A nanobody against an archaeal peptidase, one candidate at a time

How do you cover a patch of leucines, isoleucines and aromatic rings while accommodating the lysines and asparagines scattered among them? That is the problem posed by this site on a peptidase from Nitrososphaerota. Nonpolar surfaces favor close packing, while polar groups need either water or a hydrogen-bonding partner.

The target sequence: MIRRLILSSKHIDELKRFTIDSLPQESCALLLGDINGDDIVVSRIISTKNADKSKTTFSIEPNELFEVYKDAENSGLDIVGIFHSHPAPAKPSTIDIKYMKINPIPWLILSTTNNELIVFLYDNIIRQLELVIN

The starting nanobody: EVQLVESGGGTVQPGGSLRLSCEVSGTDIFEHVYGWDRQAPGKQRELVATISIFGIIKYADSVKGRFAISRDKDKNTVYLEMNNLKPEDTAVYYCDVKQVDEDDDGYKRSWGQGTQVTVSS

Predicted starting complex, target first:
């Protein structure tokens, strides 16, 4: 059972900087790394475009996702999580939950209103994972 | 309109191999969740394998280590590579797609017509 998402402080700084640079749009990125037991260890972050700013959902163009998937394979990594920002509390929206249920990877959410950073995973229920910053 | 066309079925001896293909039209294979189900005569349809848009793969316990699901973006095709086939694998195999519908509380599923796999001595 996955319990922890592990990122470095450099990864966190990168995500926060990307989020600021994307304002007023919500930011979106893919997390590349490996699963090691109950831990997901992030190695790389790839920023992506949010295709529809009127939504709080995951919205990545399929060709862009394919390129990231191919890059991950060539690097010996997996896509192990998704990041996006919300101008609201750090919670998945109703639409996010639908995507999470059939694409069960960690969903790392940064609130741009209160700076909360929380990671969720669907595992029969939506549960919060421990976020570990090294 | 999403269409799924399965092919690659046939008759093989125990221990043999087959590769099933699912050609997808009307959508991009990196936009939705795809999978393979199978139905043996007189039995309920069962899940064989799924692949999420992010490449997360799940297999039924009965096929783990023997079957492999994959995607080919250029051909917009989902594959099921089946190795070390057993008589118990005899079934009609169906490709399916599961789509999130923003206006619906559920998921939209579409299925192909199926391809027969027969494993017999």
């Amino acid at each position: 059972m996955i319990r922890r998402l592990i990122l470095s402080s450099k990864h966190i700084d990168e995500l926060k900087r990307f989020t600021i640079d994307s304002l007023p749009q919500e930011s979106c990125a893919l997390l590349l790394g490996d699963i090691n037991g109950d831990d997901i260890v992030v190695s790389r972050i790839i920023s992506t475009k949010n295709a529809d700013k009127s939504k709080t959902t995951f919205s990545i163009e399929p060709n862009e996702l394919f390129e990231v998937y191919k890059d991950a394979e060539n690097s010996g990594l997996d896509i192990v999580g998704i990041f996006h920002s919300h101008p609201a509390p750090a919670k998945p929206s109703t639409i996010d939950i639908k995507y999470m249920k059939i694409n069960p990877i960690p969903w790392l959410i940064l609130s741009t209103t209160n700076n909360e950073l929380i990671v969720f995973l669907y595992d029969n229920i939506i549960r919060q994972l421990e976020l570990v910053i090294n | 309109e999403v269409q799924l066309v399965e092919s690659g079925g046939g008759t093989v001896q125990p221990g043999g191999s087959l590769r099933l293909s699912c050609e997808v039209s009307g959508t991009d294979i990196f936009e939705h969740v795809y999978g393979w189900d199978r139905q043996a005569p007189g039995k309920q349809r069962e899940l064989v394998a799924t692949i999420s848009i992010f490449g997360i793969i799940k297999y039924a316990d009965s096929v783990k280590g023997r079957f492999a699901i994959s995607r080919d973006k250029d051909k917009n095709t989902v594959y099921l590579e089946m190795n070390n086939l057993k008589p118990e694998d005899t079934a009609v195999y169906y490709c399916d797609v599961k789509q999130v519908d923003e206006d619906d509380d559920g998921y939209k599923r579409s299925w192909g017509q199926g391809t027969q796999v027969t494993v017999s001595s």

Residues are numbered sequentially along each chain, not by an antibody scheme. Every structure and binding effect here is inferred by computation rather than observed. Each candidate is made from the best design so far, the incumbent, and compared with it.

Candidate 1. The replacement is Lys98Glu, in the binder's CDR3, where the lysine rests against target Ile102. The predicted outcome for binding is no real change. Glutamate keeps that contact, and binder Glu102 gains a hydrogen bond to target Tyr99. Either charge seems to serve equally beside the isoleucine.

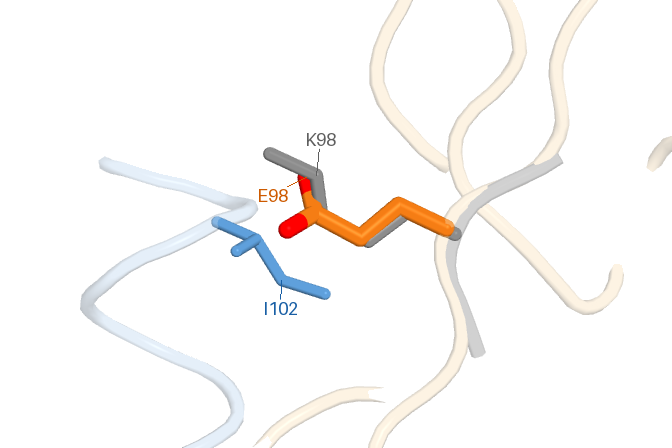
Lys98Glu beside target Ile102, with the old side chain gray, the new one orange and the target's residues blue. In every panel, a dashed line is a polar contact in that particular model; the description keeps to bonds found in a majority of the models.

Candidate 2. Asp104Thr alters a CDR3 residue whose backbone hydrogen-bonds to target Lys98. The variant shows essentially unchanged predicted binding. Threonine keeps the bond, which presumably does not need the aspartate's charge.

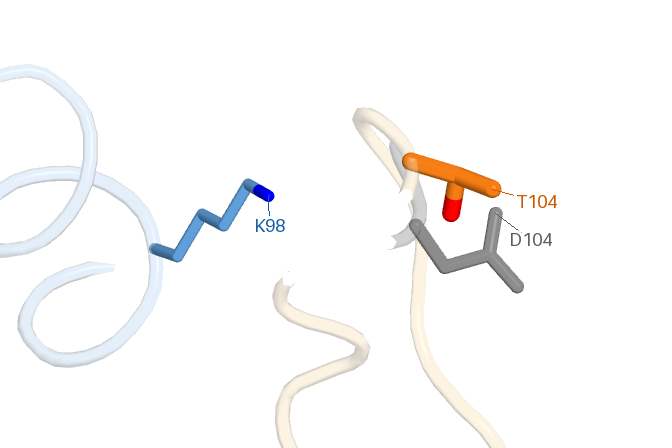
Asp104Thr with target Lys98.

Candidate 3. Phe30Asn and Tyr107Val come together. In CDR1, Phe30 lies against target Leu65, Phe66 and Tyr69; in CDR3, Tyr107 touches target Lys98 and Ile102 and hydrogen-bonds to that lysine's backbone. Set against the incumbent, the variant is a far weaker binder by prediction. The model cannot place it with confidence, so there are no new contacts to read. Losing two aromatic rings probably removes much of the packing, though their shares cannot be separated.

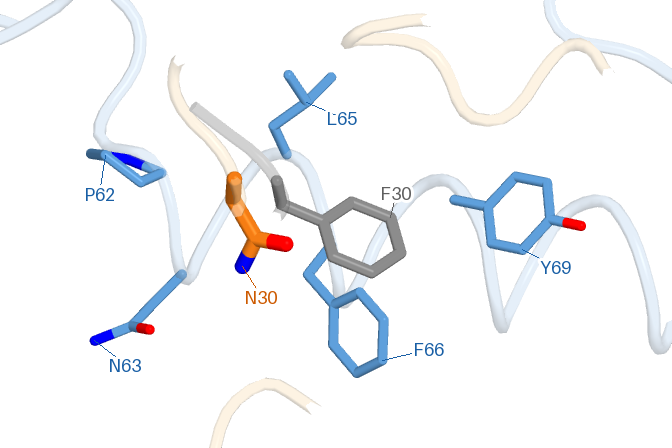
Phe30Asn with target Pro62, Asn63, Leu65, Phe66 and Tyr69.

Candidate 4. Lys98Leu revisits the binder lysine that touches target Ile102. Binding-wise, the variant is predicted to be improved, and it becomes the incumbent. Leucine keeps the contact, and binder Ile56 now reaches target Pro104. Since glutamate made no difference, the benefit likely comes from putting an uncharged, nonpolar side chain beside the isoleucine.

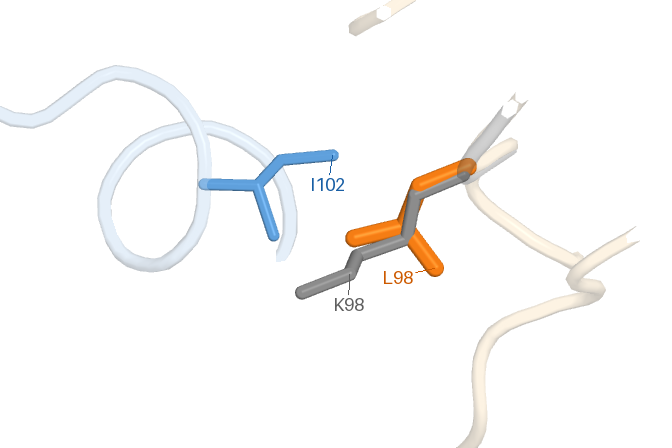
Lys98Leu beside target Ile102.

Candidate 5. Ile57Lys changes a CDR2 residue with no lasting hold on the target. Computation places it level with the incumbent. Lysine finds no steady partner either, which may explain why the added charge matters so little.

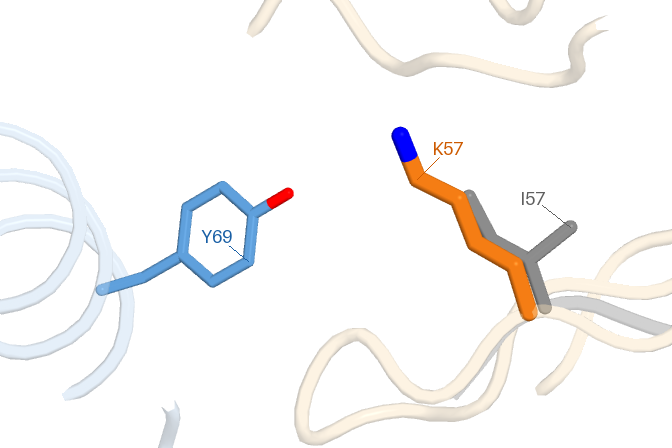
Ile57Lys with target Tyr69.

Candidate 6. The binder receives Asp104Ser, at the position whose backbone bonds to target Lys98. The expected result is no change in binding. Like threonine, serine preserves the bond, again suggesting that the main chain does the work.

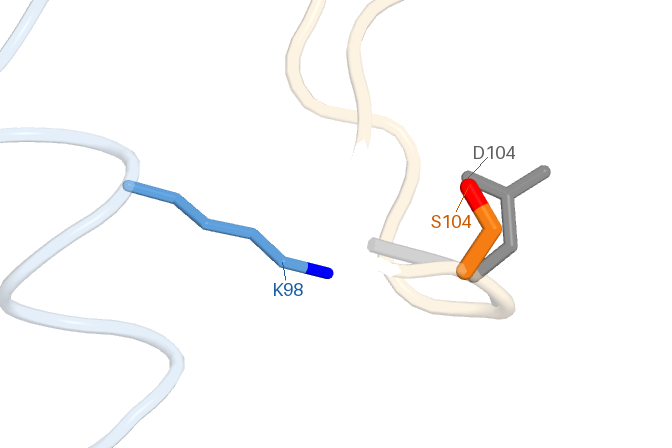
Asp104Ser with target Lys98.

Candidate 7. Val33Trp in CDR1 is paired with Phe54Met in CDR2. The valine touches target Ile102, while the phenylalanine sits among target Leu30, Leu65, Ile79, Asn103 and Ile105. The variant shows greatly reduced binding in the model, and the contacts do not explain it. Tryptophan still meets Ile102, while methionine keeps the ring's partners and adds target Phe58, Ile82 and a backbone hydrogen bond to Asn103. Binder Ser52 also bonds to Asn103, though Ile53 stops packing against it. Tryptophan may be too bulky, or flexible methionine a poor substitute for a rigid ring.

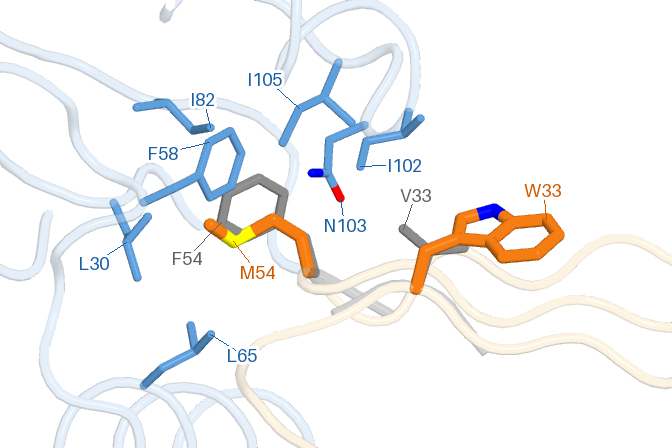
Phe54Met and Val33Trp with target Leu30, Phe58, Leu65, Ile82, Ile102, Asn103 and Ile105.

Candidate 8. Ile56Thr is combined with Asp104Ser. In CDR2, Ile56 leans on target Pro104 and Ile105, while Asp104 makes the backbone bond to target Lys98. Compared with the incumbent, this is a stronger predicted binder, and both replacements are carried forward. Serine keeps the bond, and threonine only grazes Ile105. Asp104Ser alone was neutral, which points to Ile56Thr or to the pairing. Why less contact should help is unclear.

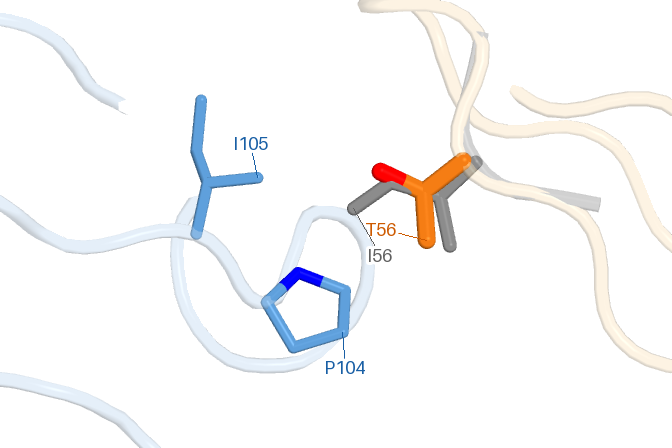
Ile56Thr with target Pro104 and Ile105.

Candidate 9. Ser52Arg and Ile57Lys both fall in CDR2, where the serine touches target Asn103 and the isoleucine has no regular partner. Predicted binding is about the same, so neither is kept. Arginine lies along target Asn103 and Pro104 and hydrogen-bonds to the backbone of Ile102, while lysine stays unengaged. The new bond may merely repay the cost of immobilizing a long, charged side chain.

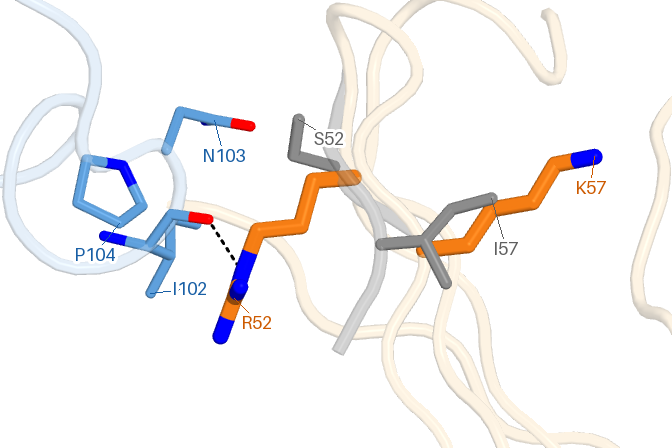
Ser52Arg and Ile57Lys with target Ile102, Asn103 and Pro104.

Candidate 10. Asp101Glu lengthens another CDR3 residue that bonds through its backbone to target Lys98. The calculation puts it on a par with the incumbent. The bond persists, and the extra methylene apparently finds nothing to touch.

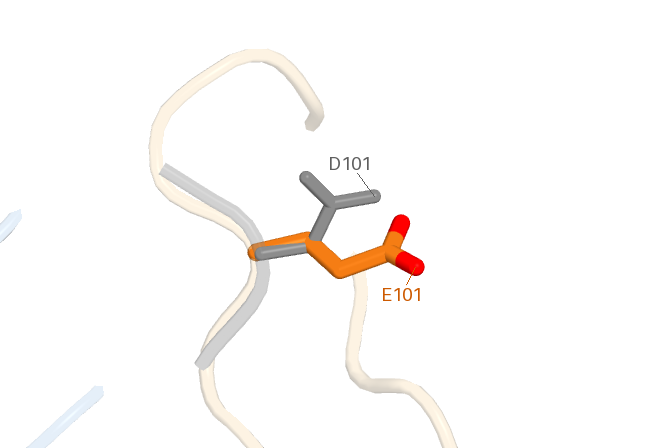
Asp101Glu, with no target residue close enough to draw.

Candidate 11. Two replacements are made in CDR3, Val100Thr and Ser104Ile. The valine packs against target Lys98 and Tyr99, and the serine holds a backbone bond to that lysine. The predicted outcome is a decline in binding. Threonine keeps the valine's partners, but isoleucine loses the bond and only brushes Lys98. Either that loss or a hydroxyl in place of a packing methyl could be responsible.

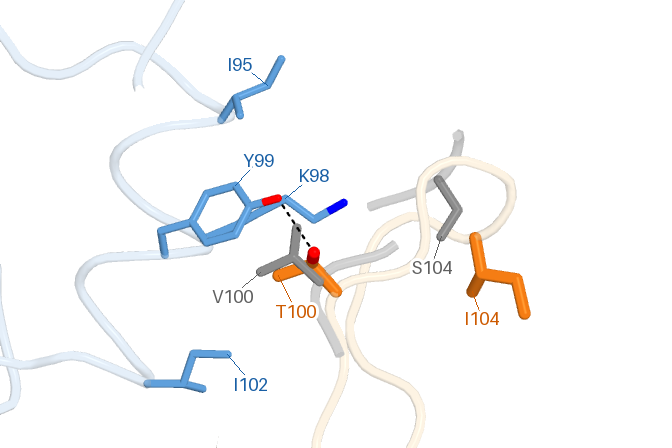
Val100Thr and Ser104Ile with target Ile95, Lys98, Tyr99 and Ile102.

Candidate 12. Phe54Ile replaces the CDR2 ring now surrounded by target Leu30, Phe58, Leu65, Ile79, Ile82, Asn103, Ile105 and Trp107. The variant shows sharply reduced predicted binding. Isoleucine no longer reaches Leu30, Leu65, Ile82 or Trp107. As with methionine, binder Ile53 stops packing on target Asn103 while Ser52 bonds to it. Being hydrophobic is not enough here: the pocket seems to want the reach and flat shape of the ring.

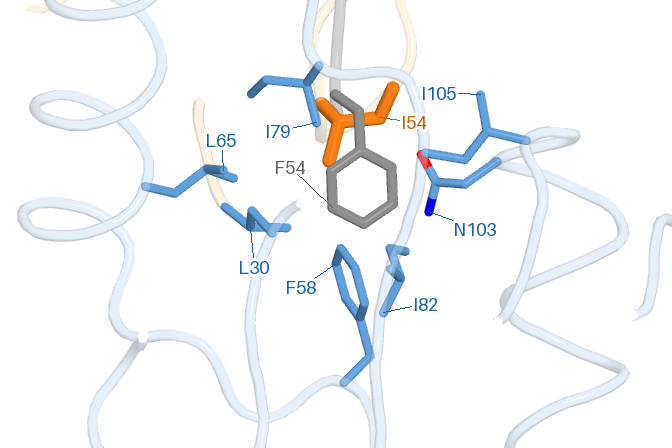
Phe54Ile with target Leu30, Phe58, Leu65, Ile79, Ile82, Asn103 and Ile105.

Candidate 13. Gln99Glu adds a charge at a CDR3 position that makes no consistent target contact. Next to the incumbent, it is computed to be an equivalent binder. Glutamate also stays unpaired, so the site's lysines apparently offer it little.

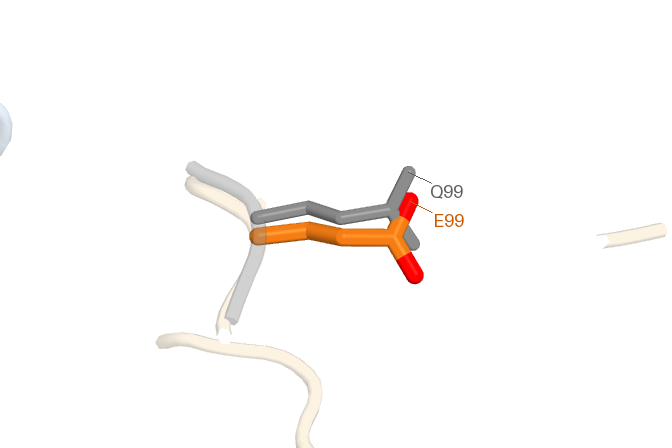
Gln99Glu, with no target residue near enough to show.

Candidate 14. Ile29Val trims a CDR1 residue that does not steadily touch the target. In the model, binding is unchanged. Valine stays off the interface too, so the missing carbon probably costs no packing against the target.

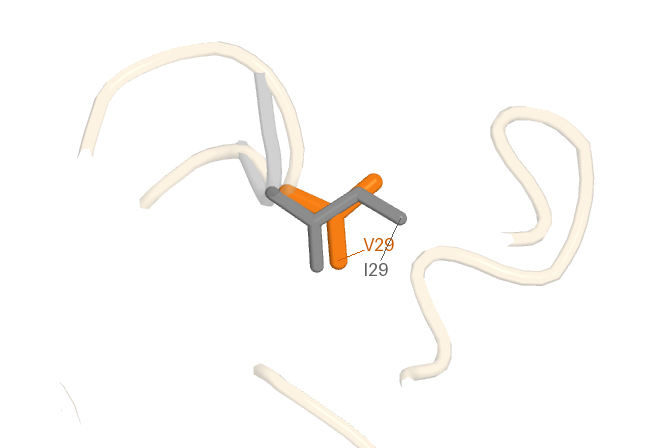
Ile29Val, with no target residue within drawing distance.

Candidate 15. Glu102Ala shortens a CDR3 side chain that rests on target Lys55 and formed a salt bridge with it in the starting design. The prediction places it level with the incumbent. Alanine gives up Lys55 and makes only glancing contact with target Ile95 and Lys98. The charge pair seems to be worth little, as is common where water competes for both partners.

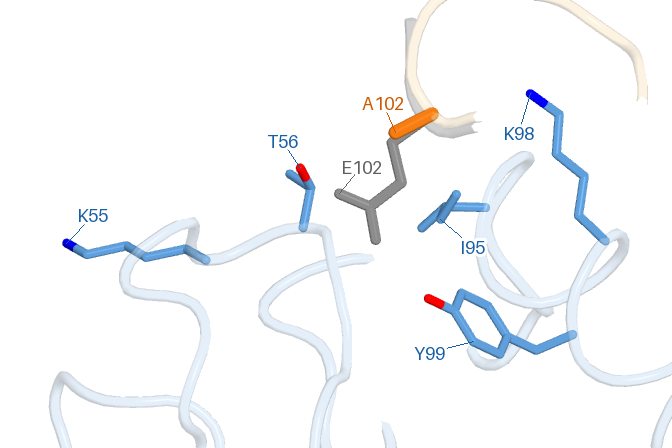
Glu102Ala with target Lys55, Thr56, Ile95, Lys98 and Tyr99.

Candidate 16. Ile29Val is joined by Lys108Ile in CDR3, and neither original residue has a stable target contact. The expected effect on binding is negligible. Neither new side chain engages the target. Binder Phe54 loses touch with target Trp107, suggesting that this particular contact is dispensable.

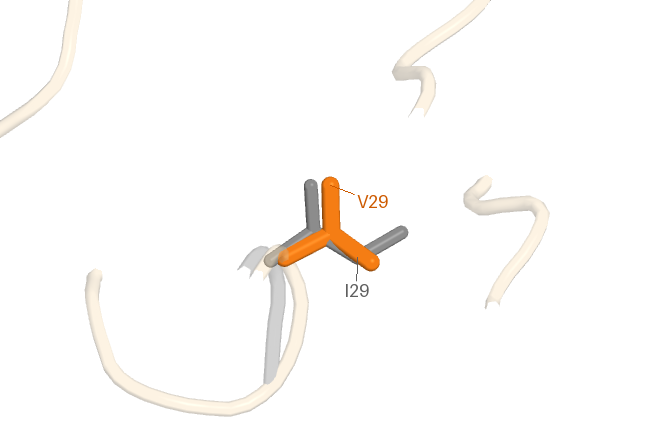
Ile29Val, again with no target residue close enough to draw.

Candidate 17. Val33Trp is tried with Asp101Trp. The valine touches target Ile102, and the aspartate's backbone bonds to target Lys98. The variant shows reduced predicted binding. Both interactions survive, and the loss of binder Phe54's contact with target Trp107 was harmless in candidate 16, so the contacts give no clear answer. Both variants with Trp33 fare worse, hinting at limited room there, but it is never tested alone.

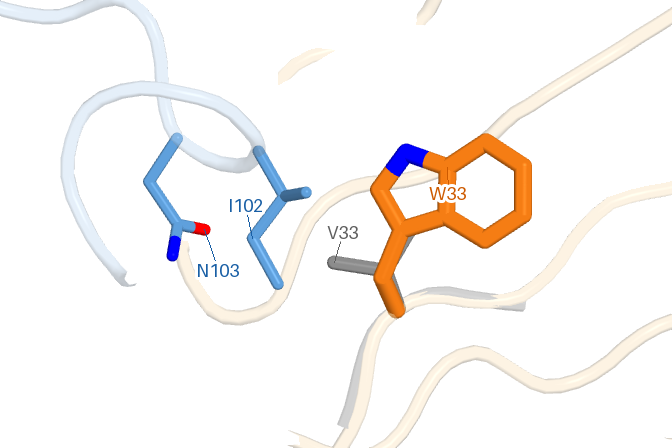
Val33Trp with target Ile102 and Asn103.

Candidate 18. Asp28Glu in CDR1 accompanies Ser52Phe in CDR2, where the old residues touch target Pro62 and Asn103 respectively. Set against the incumbent, the variant is a much weaker predicted binder. Glutamate stays on Pro62, while phenylalanine settles on target Ile102 and Pro104. Binder Ile53 loses its packing against target Tyr99 and Asn103, along with its backbone bond to Asn103. A rigid ring may displace the loop where flexible arginine did not, although Asp28Glu cannot be ruled out.

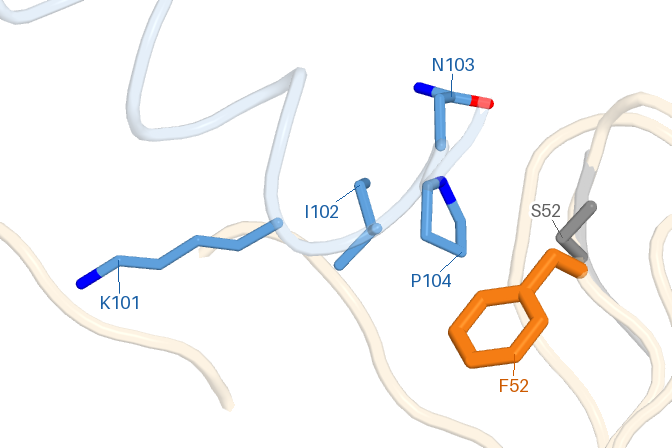
Ser52Phe with target Lys101, Ile102, Asn103 and Pro104.

The best design overall is candidate 8, carrying Ile56Thr, Lys98Leu and Asp104Ser. It is predicted to bind better than the starting nanobody, with a confidently modelled interface.

Its sequence: EVQLVESGGGTVQPGGSLRLSCEVSGTDIFEHVYGWDRQAPGKQRELVATISIFGTIKYADSVKGRFAISRDKDKNTVYLEMNNLKPEDTAVYYCDVLQVDEDSDGYKRSWGQGTQVTVSS

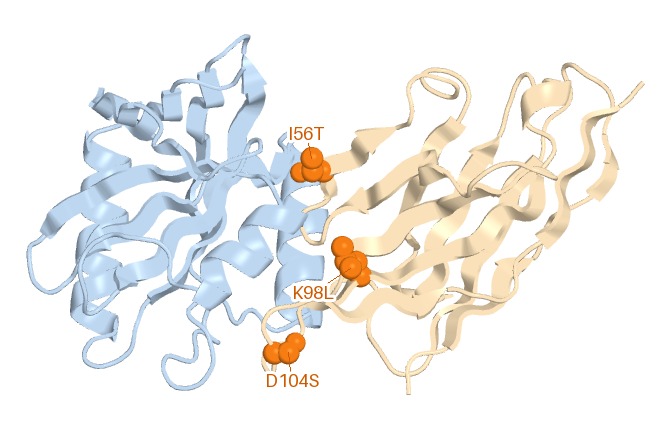
The final complex, with the target pale blue, the binder pale orange and the side chains that differ from the start as orange spheres.

So what does this target want? The predictions favor phenylalanine at binder position 54, filling the pocket lined by target Leu30, Phe58, Leu65, Ile79, Ile82 and Ile105. They also favor keeping the aromatic binder residues Phe30, on the target helix bearing Phe66 and Tyr69, and Tyr107, beside target Lys98 and Ile102, though these were only tested together. Next to target Ile102, leucine at binder position 98 does better than either charge, with compact Val33 alongside. Threonine at 56 is favored in the company of Ser104.

On the polar side, the favored designs keep backbone hydrogen bonds from binder Ile53 to target Asn103, and from binder positions 101 and 104 to target Lys98, with small polar side chains suiting 104. The changes tried at binder positions 29, 57, 99, 102 and 108 make little predicted difference. The clearest thing to avoid is trading away the Phe54 ring. On the less certain evidence of paired replacements, the predictions also discourage bulky rings at 33, 52 and 101, and threonine at 100 together with isoleucine at 104.